Designing a minibinder against a polyketide cyclase

The site on this Pseudomonadota polyketide cyclase posed a problem of mixed chemistry. Its loops and a short helix presented a tryptophan and several aliphatic side chains, with lysine, arginine and histidine close by. A binder had to cover the greasy surface without burying its polar neighbours unpaired. Everything said here about binding, from contacts to outcomes, comes from computed structures rather than measurements.

Target sequence: MELRTEIEIHAPAAIVWRVLTDTAEYPKWNPLIAGISGDLNAGSQIEVAFYKGDGSHRLLRPVVQQVEPGRYLSWKGHLWIPGLYHGEHGFEIRPSPRGGIHFIHRAMFGGLLLPVLRHKLRAVTLPGFRAMNRMVKDRAETMAMA

Starting binder, with 67 residues and three helices: QEELSVDEIIEALYEMLKDYDVEDVEDSYNELVDILGDDDSDEDARELMRAFYKIVEAVKKRAEEAQ

Predicted structure:
């Protein structure tokens, strides 16, 4: 199952990439991801902290899948038991015909439990992605004006 | 392709989990609880979670008996 959101950002791809990869700054602006620890290199295991509604964090230890500066960043979720549930979280930056970029924020979910989880995953994931996308946009456009 | 029914998923879940260590089964259950949260208006999700909980208890009991 693919979940996909998109937003137009009126800033250079390099600035949007900087917002995504300056992970030390995430606590200041990111409403979805509280932080990322580790190296954003393909094949590296990182720790990603997502906000839970109670002030705590859900910690995942995915493996970085793709890193293409100014274009593409993705990681795939680590599974405790193979085949139950897995997810890939990805960001893509594309040129916009109107100037600036299209920012694509997507997730790919699979596994045995997906048919039971798909409604909840859609209901939680899409609003969270849209909230983060707006903050990436606002931060990148502010930086571009400076 | 047709998706599995919740009953078919529960049967497959038992077959996958019965041979795993208690810790792995418990950690998977707890992750699923976190994903689904406390608001479970979804009847299929409630049925899955009840079944998963029973599997966790059975795996724990088997591990205690093997010690």
């Amino acid at each position: 199952m693919e979940l996909r959101t998109e937003i137009e950002i009126h800033a250079p791809a390099a600035i949007v990439w900087r917002v995504l990869t300056d992970t030390a700054e995430y606590p200041k602006w990111n409403p979805l991801i509280a932080g990322i620890s580790g190296d954003l290199n393909a094949g590296s295991q990182i720790e990603v902290a997502f906000y839970k509604g109670d002030g705590s964090h859900r910690l995942l230890r995915p493996v970085v899948q793709q890193v293409e500066p100014g274009r593409y960043l993705s990681w795939k979720g680590h599974l405790w038991i193979p085949g139950l549930y897995h997810g890939e979280h990805g960001f893509e930056i594309r040129p916009s015909p109107r100037g600036g970029i299209h920012f694509i924020h997507r997730a790919m979910f699979g596994g045995l439990l997906l048919p039971v989880l798909r409604h909840k995953l859609r209901a939680v994931t899409l609003p969270g992605f849209r909230a983060m996308n707006r903050m990436v946009k606002d931060r990148a456009e502010t930086m571009a004006m400076a | 392709q047709e998706e599995l029914s919740v009953d078919e998923i529960i049967e497959a879940l038992y077959e996958m989990l019965k041979d795993y260590d208690v810790e792995d089964v418990e950690d998977s259950y707890n992750e699923l609880v976190d994903i689904l949260g406390d608001d479970d208006s979804d009847e299929d999700a409630r049925e899955l979670m009840r079944a998963f909980y029973k599997i966790v208890e059975a795996v724990k009991k088997r591990a205690e008996e093997a010690q």

A script chose the changes, and each candidate was compared with the parent, the best design up to that point. Residues of the cyclase are marked as the target's, and all others belong to the binder. In the starting model, helix 1 lay against target L84 and L112, helix 2 reached target W80, L117 and K52, and helix 3 met target L113 and V116.

The first candidate combined S28M and S41L, and it ranked higher than the starting design. In helix 2, S28 had only grazed target W80, I81 and L84, whereas methionine lay against the tryptophan, as E31 and L32 now did too. L17 and D24 drew away from target I81. Loop position 41 had no lasting contact with either side chain. A flexible, nonpolar methionine suits an indole ring and was the likelier contributor, although neither change was tested alone. Both were carried forward.

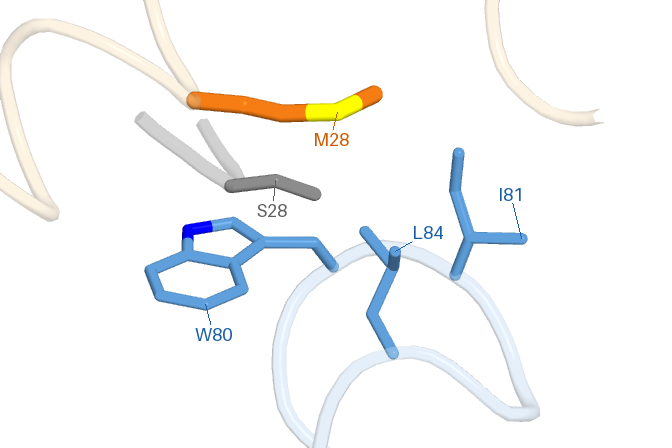
S28M beside target W80, I81 and L84, with the old side chain in gray, the new one in orange and target residues in blue. Each close-up shows one of several predicted models, with close polar atoms joined by dashes; a bond that most other predictions lack is treated as absent in the text.

A12Q, in helix 1, left computed binding about the same. Alanine and glutamine both rested on target L112, which suggested room for a longer, polar side chain but little to gain from it. The parent was kept.

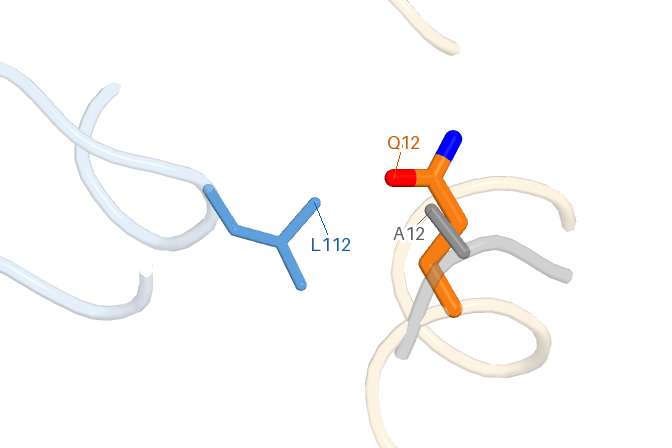
A12Q next to target L112.

With D34Q and A45Q, computed binding went down. D34 in helix 2 had formed salt bridges with target K52 and R58, while the neutral glutamine merely brushed target K52 and D54. In helix 3, Q45 reached target V116 and hydrogen-bonded to its backbone. The lost charge pairing may have outweighed that bond, or the larger residue at 45 may have been a burden itself. Neither change was retained.

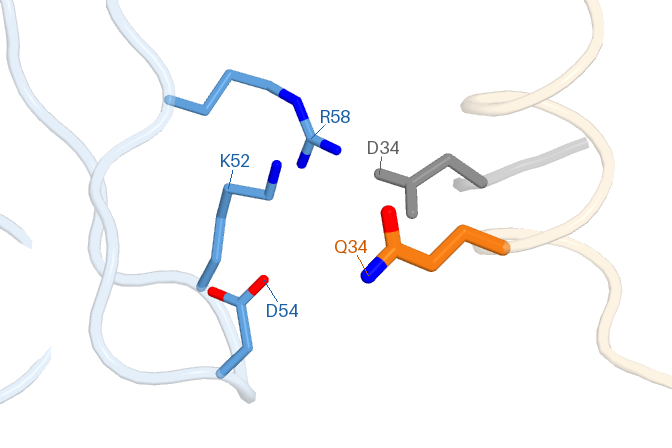
D34Q with target K52, D54 and R58.

The pair D40G and L48Y underperformed the parent in silico and was dropped. Glycine gave up the faint contact of loop residue D40 with target H119. In helix 3, tyrosine kept the leucine's contact with target V116 and extended to target P115, but I9 left target L112 and D39 lost its salt bridge to target K120. A bulky ring shifting the binder and a glycine loosening the loop were both plausible causes.

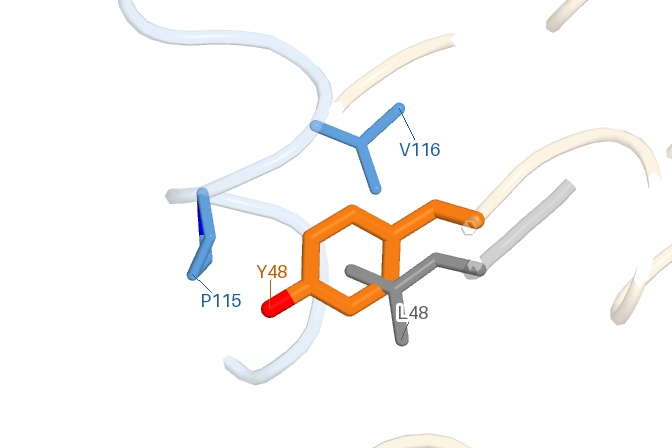
L48Y beside target P115 and V116.

L17A together with L32R was predicted to weaken binding greatly, so the parent stood. L17 in helix 1 had been at the fringe of target I81 and L84, while L32 in helix 2 had sat against target W80 and L117. The candidate could not be placed reliably on the target, leaving its contacts unknown. Burying a charged arginine among those nonpolar groups was probably costly, though trimming L17 could also have disturbed the binder's own fold.

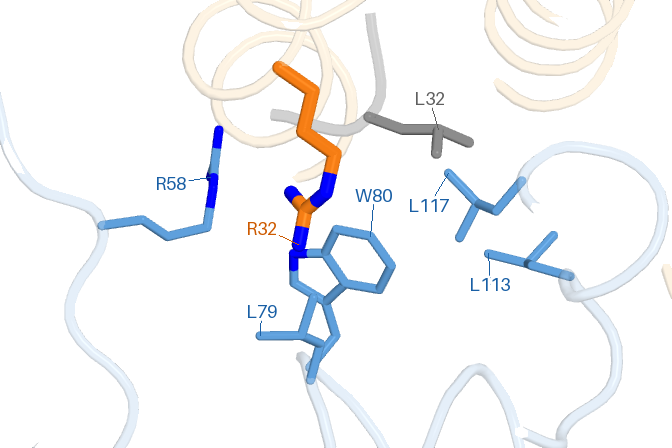
L32R, overlaid on the parent's pose, with target R58, L79, W80, L113 and L117.

A candidate carrying L36M and L48Q ranked far lower and was set aside. Both leucines had covered target V116, one from helix 2 and one from helix 3, and L36 had also reached target L117. The modelling gave no dependable arrangement of the new complex. Altering two neighbours of the same valine, one of them to a polar amide, may have undone the fit there.

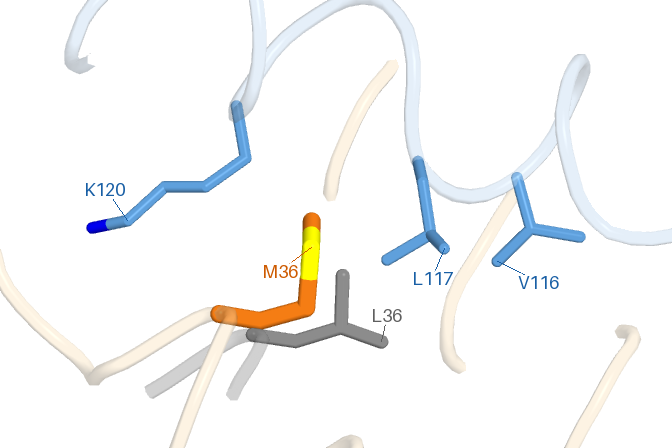
L36M near target V116, L117 and K120.

Y20Q and A58I made no appreciable difference to predicted binding, and neither was adopted. Glutamine at loop position 20 leaned on target I81 as tyrosine had, so that contact apparently did not need a ring. Position 58 in helix 3 stayed clear of the target. D39 lost its salt bridge to target K120 with no evident net cost.

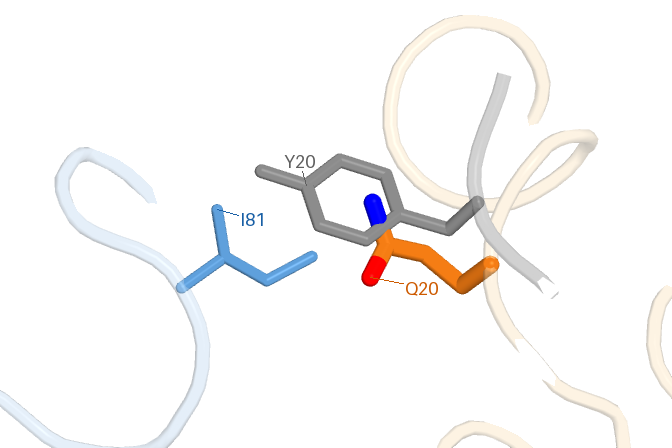
Y20Q next to target I81.

L36Q on its own was predicted to stabilize the complex. The leucine had lain against target V116 and L117. Glutamine let go of the latter, but stayed on the valine and added a hydrogen bond to its backbone. Elsewhere, L13 and L32 gained contact with target L113 and M16 with target L112, while the salt bridge from D39 to target K120 disappeared. An amide can satisfy an exposed backbone group while its methylenes still cover nonpolar surface, which probably explained the gain. This candidate became the parent.

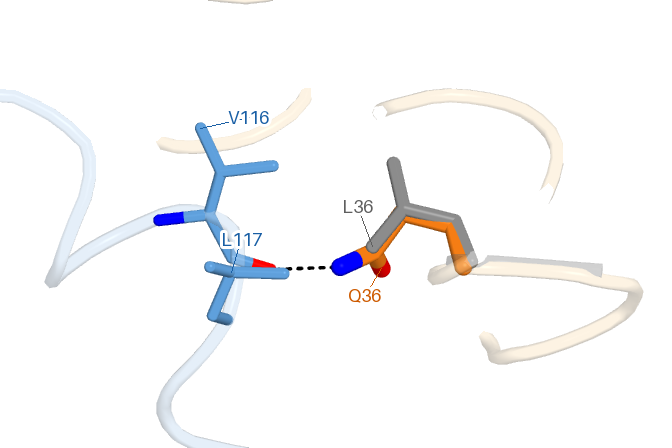
L36Q with target V116 and L117.

Two changes in helix 1, I9L and A12V, lowered computed binding and were not kept. Both positions still met target L112, but L13 came off target L113, L48 came off target P115, and Q36 lost its hydrogen bond to the backbone of target V116. The altered shapes may have nudged the binder enough to disturb contacts on its other helices.

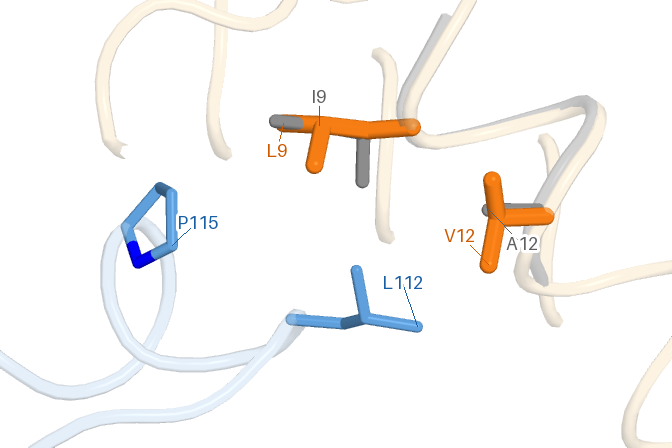
I9L and A12V beside target L112 and P115.

The L13I candidate ranked about level with the parent, which stayed in place. In helix 1, leucine had touched target L112 and L113, whereas isoleucine touched target L84 and L112, and M16 slipped off target L112. This looked like an even trade between similar nonpolar contacts.

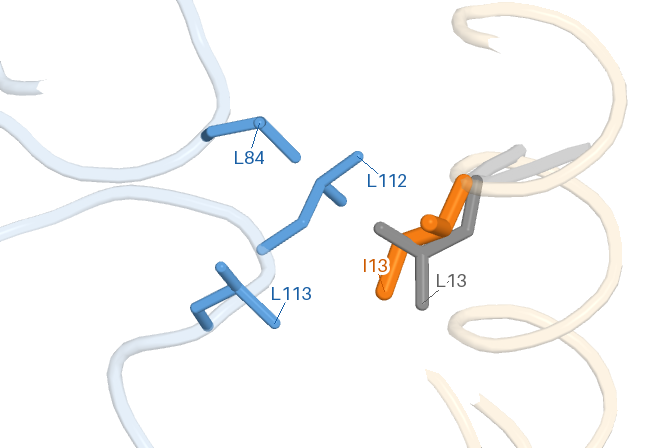
L13I among target L84, L112 and L113.

Y20F with L41V, both in loops, was predicted to destabilize the complex and was discarded. Phenylalanine stayed on target I81, and position 41 exchanged a marginal contact with target V116 for one with target H119. D39 moved off that histidine and regained its salt bridge to target K120, while D40 made a backbone hydrogen bond to the histidine. These contacts did not explain the decline.

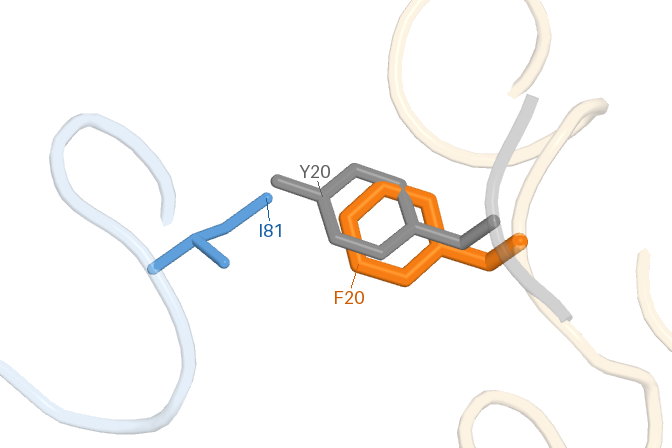
Y20F beside target I81.

After the single change E31V, computed binding fell sharply. The glutamate in helix 2 had formed a salt bridge with target R58, and had both hydrogen-bonded to and rested against target W80. Valine preserved only the nonpolar contact, and nearby D34 also lost its salt bridges to target K52 and R58. A carboxylate at 31 therefore seemed to organize this whole polar cluster. The parent was retained.

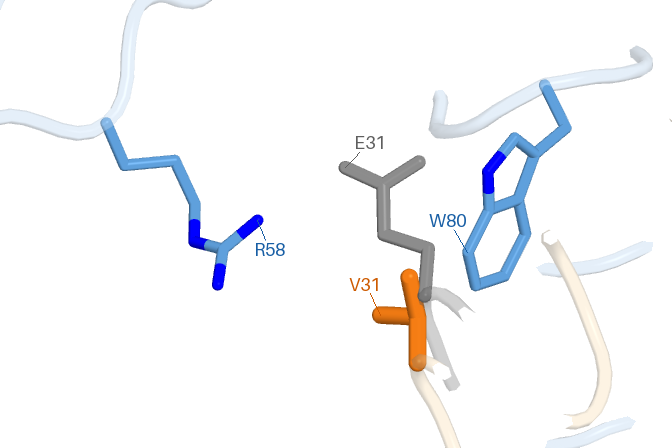
E31V with target R58 and W80.

A45L underperformed by a wide margin in silico and went no further. The alanine in helix 3 had only skimmed target P115 and V116, and with leucine there no trustworthy binding position emerged. A residue with little contact can still occupy a tight space, and the methyl group probably fitted where a larger side chain kept the proteins apart.

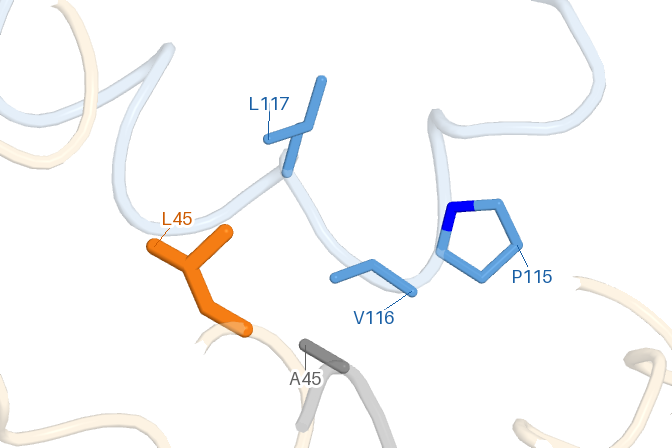
A45L near target P115, V116 and L117.

Combining I35V with A45M was predicted to destabilize the complex severely, and both were rejected. I35 in helix 2 had lain against target R58, W80 and L117 and made a backbone hydrogen bond to target K120. The new complex was too uncertain for its contacts to be read. The result agreed with crowding at position 45, although shortening the well-connected isoleucine may have added to the damage.

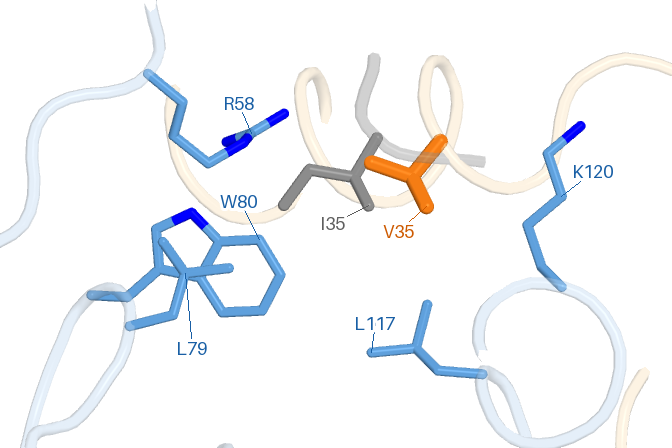
I35V among target R58, L79, W80, L117 and K120.

A12Q returned alongside L48V, and this candidate outperformed the parent in silico. Q12 kept the contact with target L112, although M16 lost its own. V48 held on to target V116 while releasing target P115. Since A12Q alone had been neutral in an earlier parent, valine was the likelier source of the gain. The contacts offered no clear reason, but a compact nonpolar residue may have let helix 3 sit more comfortably. Both changes entered the parent.

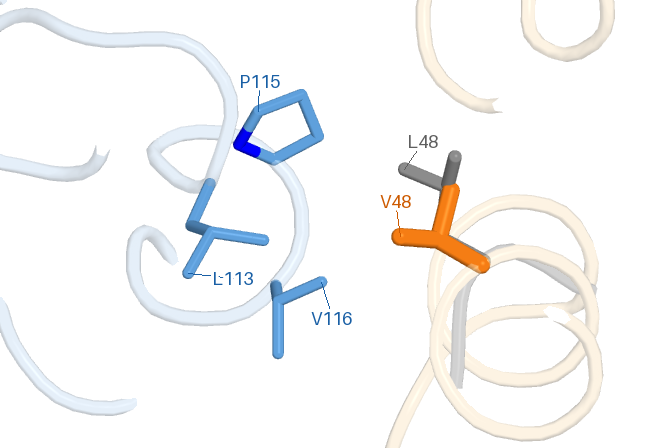
L48V beside target L113, P115 and V116.

L13F and I35L together sent computed binding far down, and the parent was unchanged. Phenylalanine kept target L113 but swapped target L112 for target L84. Leucine at 35 still met target R58 and W80, yet the backbone hydrogen bond to target K120 was gone, as was the salt bridge from D34 to target R58. The shape of isoleucine may have held helix 2 in register, although the larger ring at 13 could equally have displaced the binder.

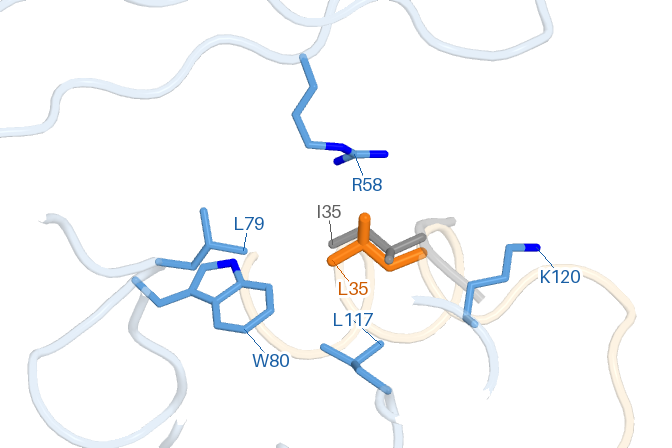
I35L with target R58, L79, W80, L117 and K120.

The changes M16K and E31D were predicted to strengthen binding. In helix 1, methionine had covered target I81, G83 and L84, whereas lysine lay along target G83 and L112, presumably using its hydrocarbon stem. Aspartate at 31 kept the salt bridge to target R58 and both the hydrogen bond and the close contact with target W80. M28 gained target I81, while I9 and L13 left target L112. The shorter acid may have drawn helix 2 closer, but the effects of the two changes could not be separated. Both were carried forward.

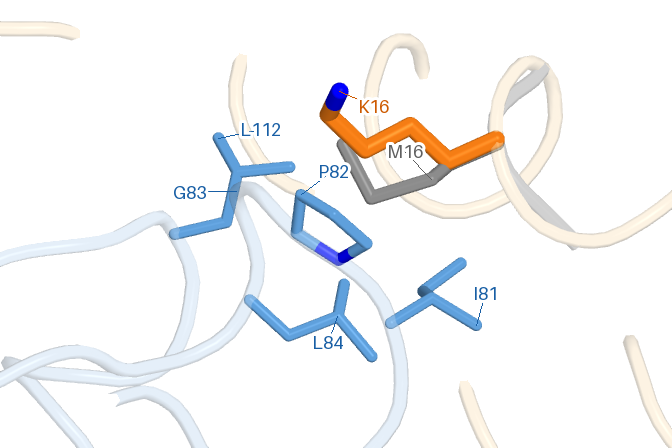
M16K near target I81, P82, G83, L84 and L112.

Reversing a charge in helix 3 with R50D left the ranking essentially where it was, and the change was not taken up. Neither residue made a persistent contact with the target, which probably accounted for the indifference. A salt bridge appeared between E3 and target R118 without clear benefit.

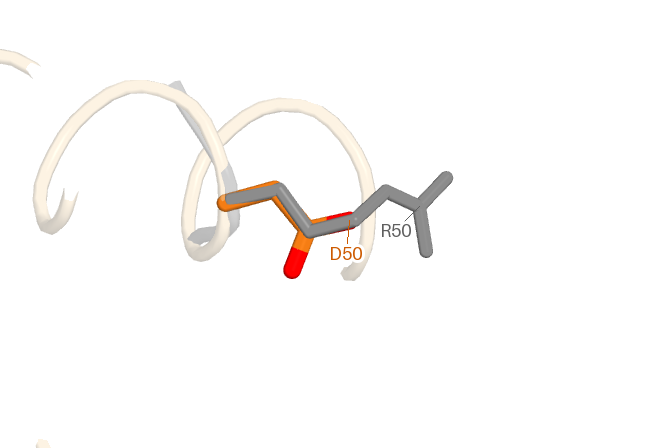
R50D, with no target residue near enough to be drawn.

L32F ranked lower than the parent and was not kept. Phenylalanine reached the same partners as leucine, target W80, L113, V116 and L117. Around it, however, I35 lost its backbone hydrogen bond to target K120, Q36 no longer nestled against target V116, and K16 left target G83. New nonpolar contacts from I9 and L13 evidently did not compensate. The ring may have wedged open a space that leucine already filled.

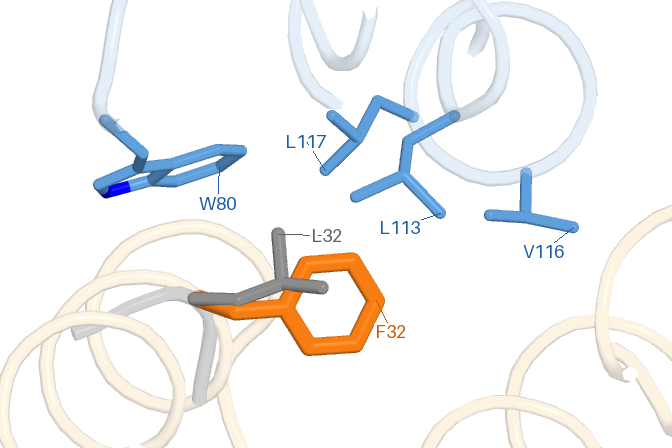
L32F among target W80, L113, V116 and L117.

The best design overall was the candidate that introduced M16K and E31D, which also inherited A12Q, S28M, L36Q, S41L and L48V. It ranked far higher than the starting design, and its interface was predicted with confidence.

Final sequence: QEELSVDEIIEQLYEKLKDYDVEDVEDMYNDLVDIQGDDDLDEDAREVMRAFYKIVEAVKKRAEEAQ

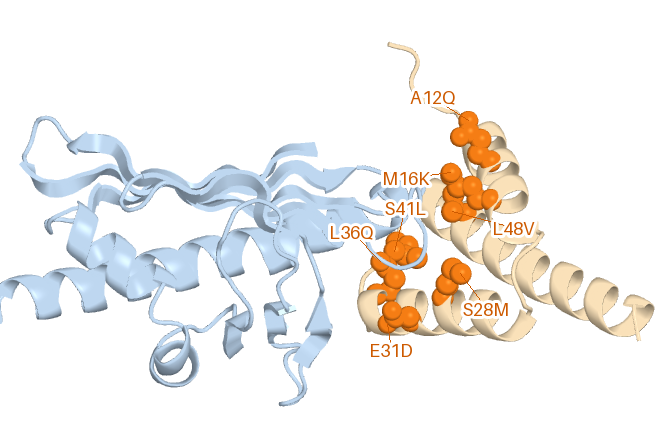
The whole final complex, with the target in pale blue, the binder in pale orange and side chains that differ from the start as orange spheres.

The predictions favored a binder whose second helix carried most of the interface. Its nonpolar face had methionine at 28 against target W80 and I81, leucine at 32 between target W80 and the patch of target L113, V116 and L117, and isoleucine at 35 against target R58 and W80. Its polar groups each had a partner: an acid at 31 for target R58 and W80, an acid at 34 for target K52 and R58, and glutamine at 36 for the backbone of target V116. Single changes supported the preferences at 31, 32 and 36, while those at 28, 34 and 35 were inferred from paired changes.

Around target V116, the predictions favored compact nonpolar residues on helix 3, namely alanine at 45 and probably valine at 48. M49 and F52 extended that surface, and loop residues D39 and D42 met target R118, H119 and K120, though none of those binder positions was varied. Positions 12, 16 and 20 accepted long polar side chains, and 50 and 58 appeared to matter little. The models argued against removing the acids from helix 2, putting a charge or a ring at 32, reshaping I35, enlarging A45, or placing a bulky or polar residue at 48.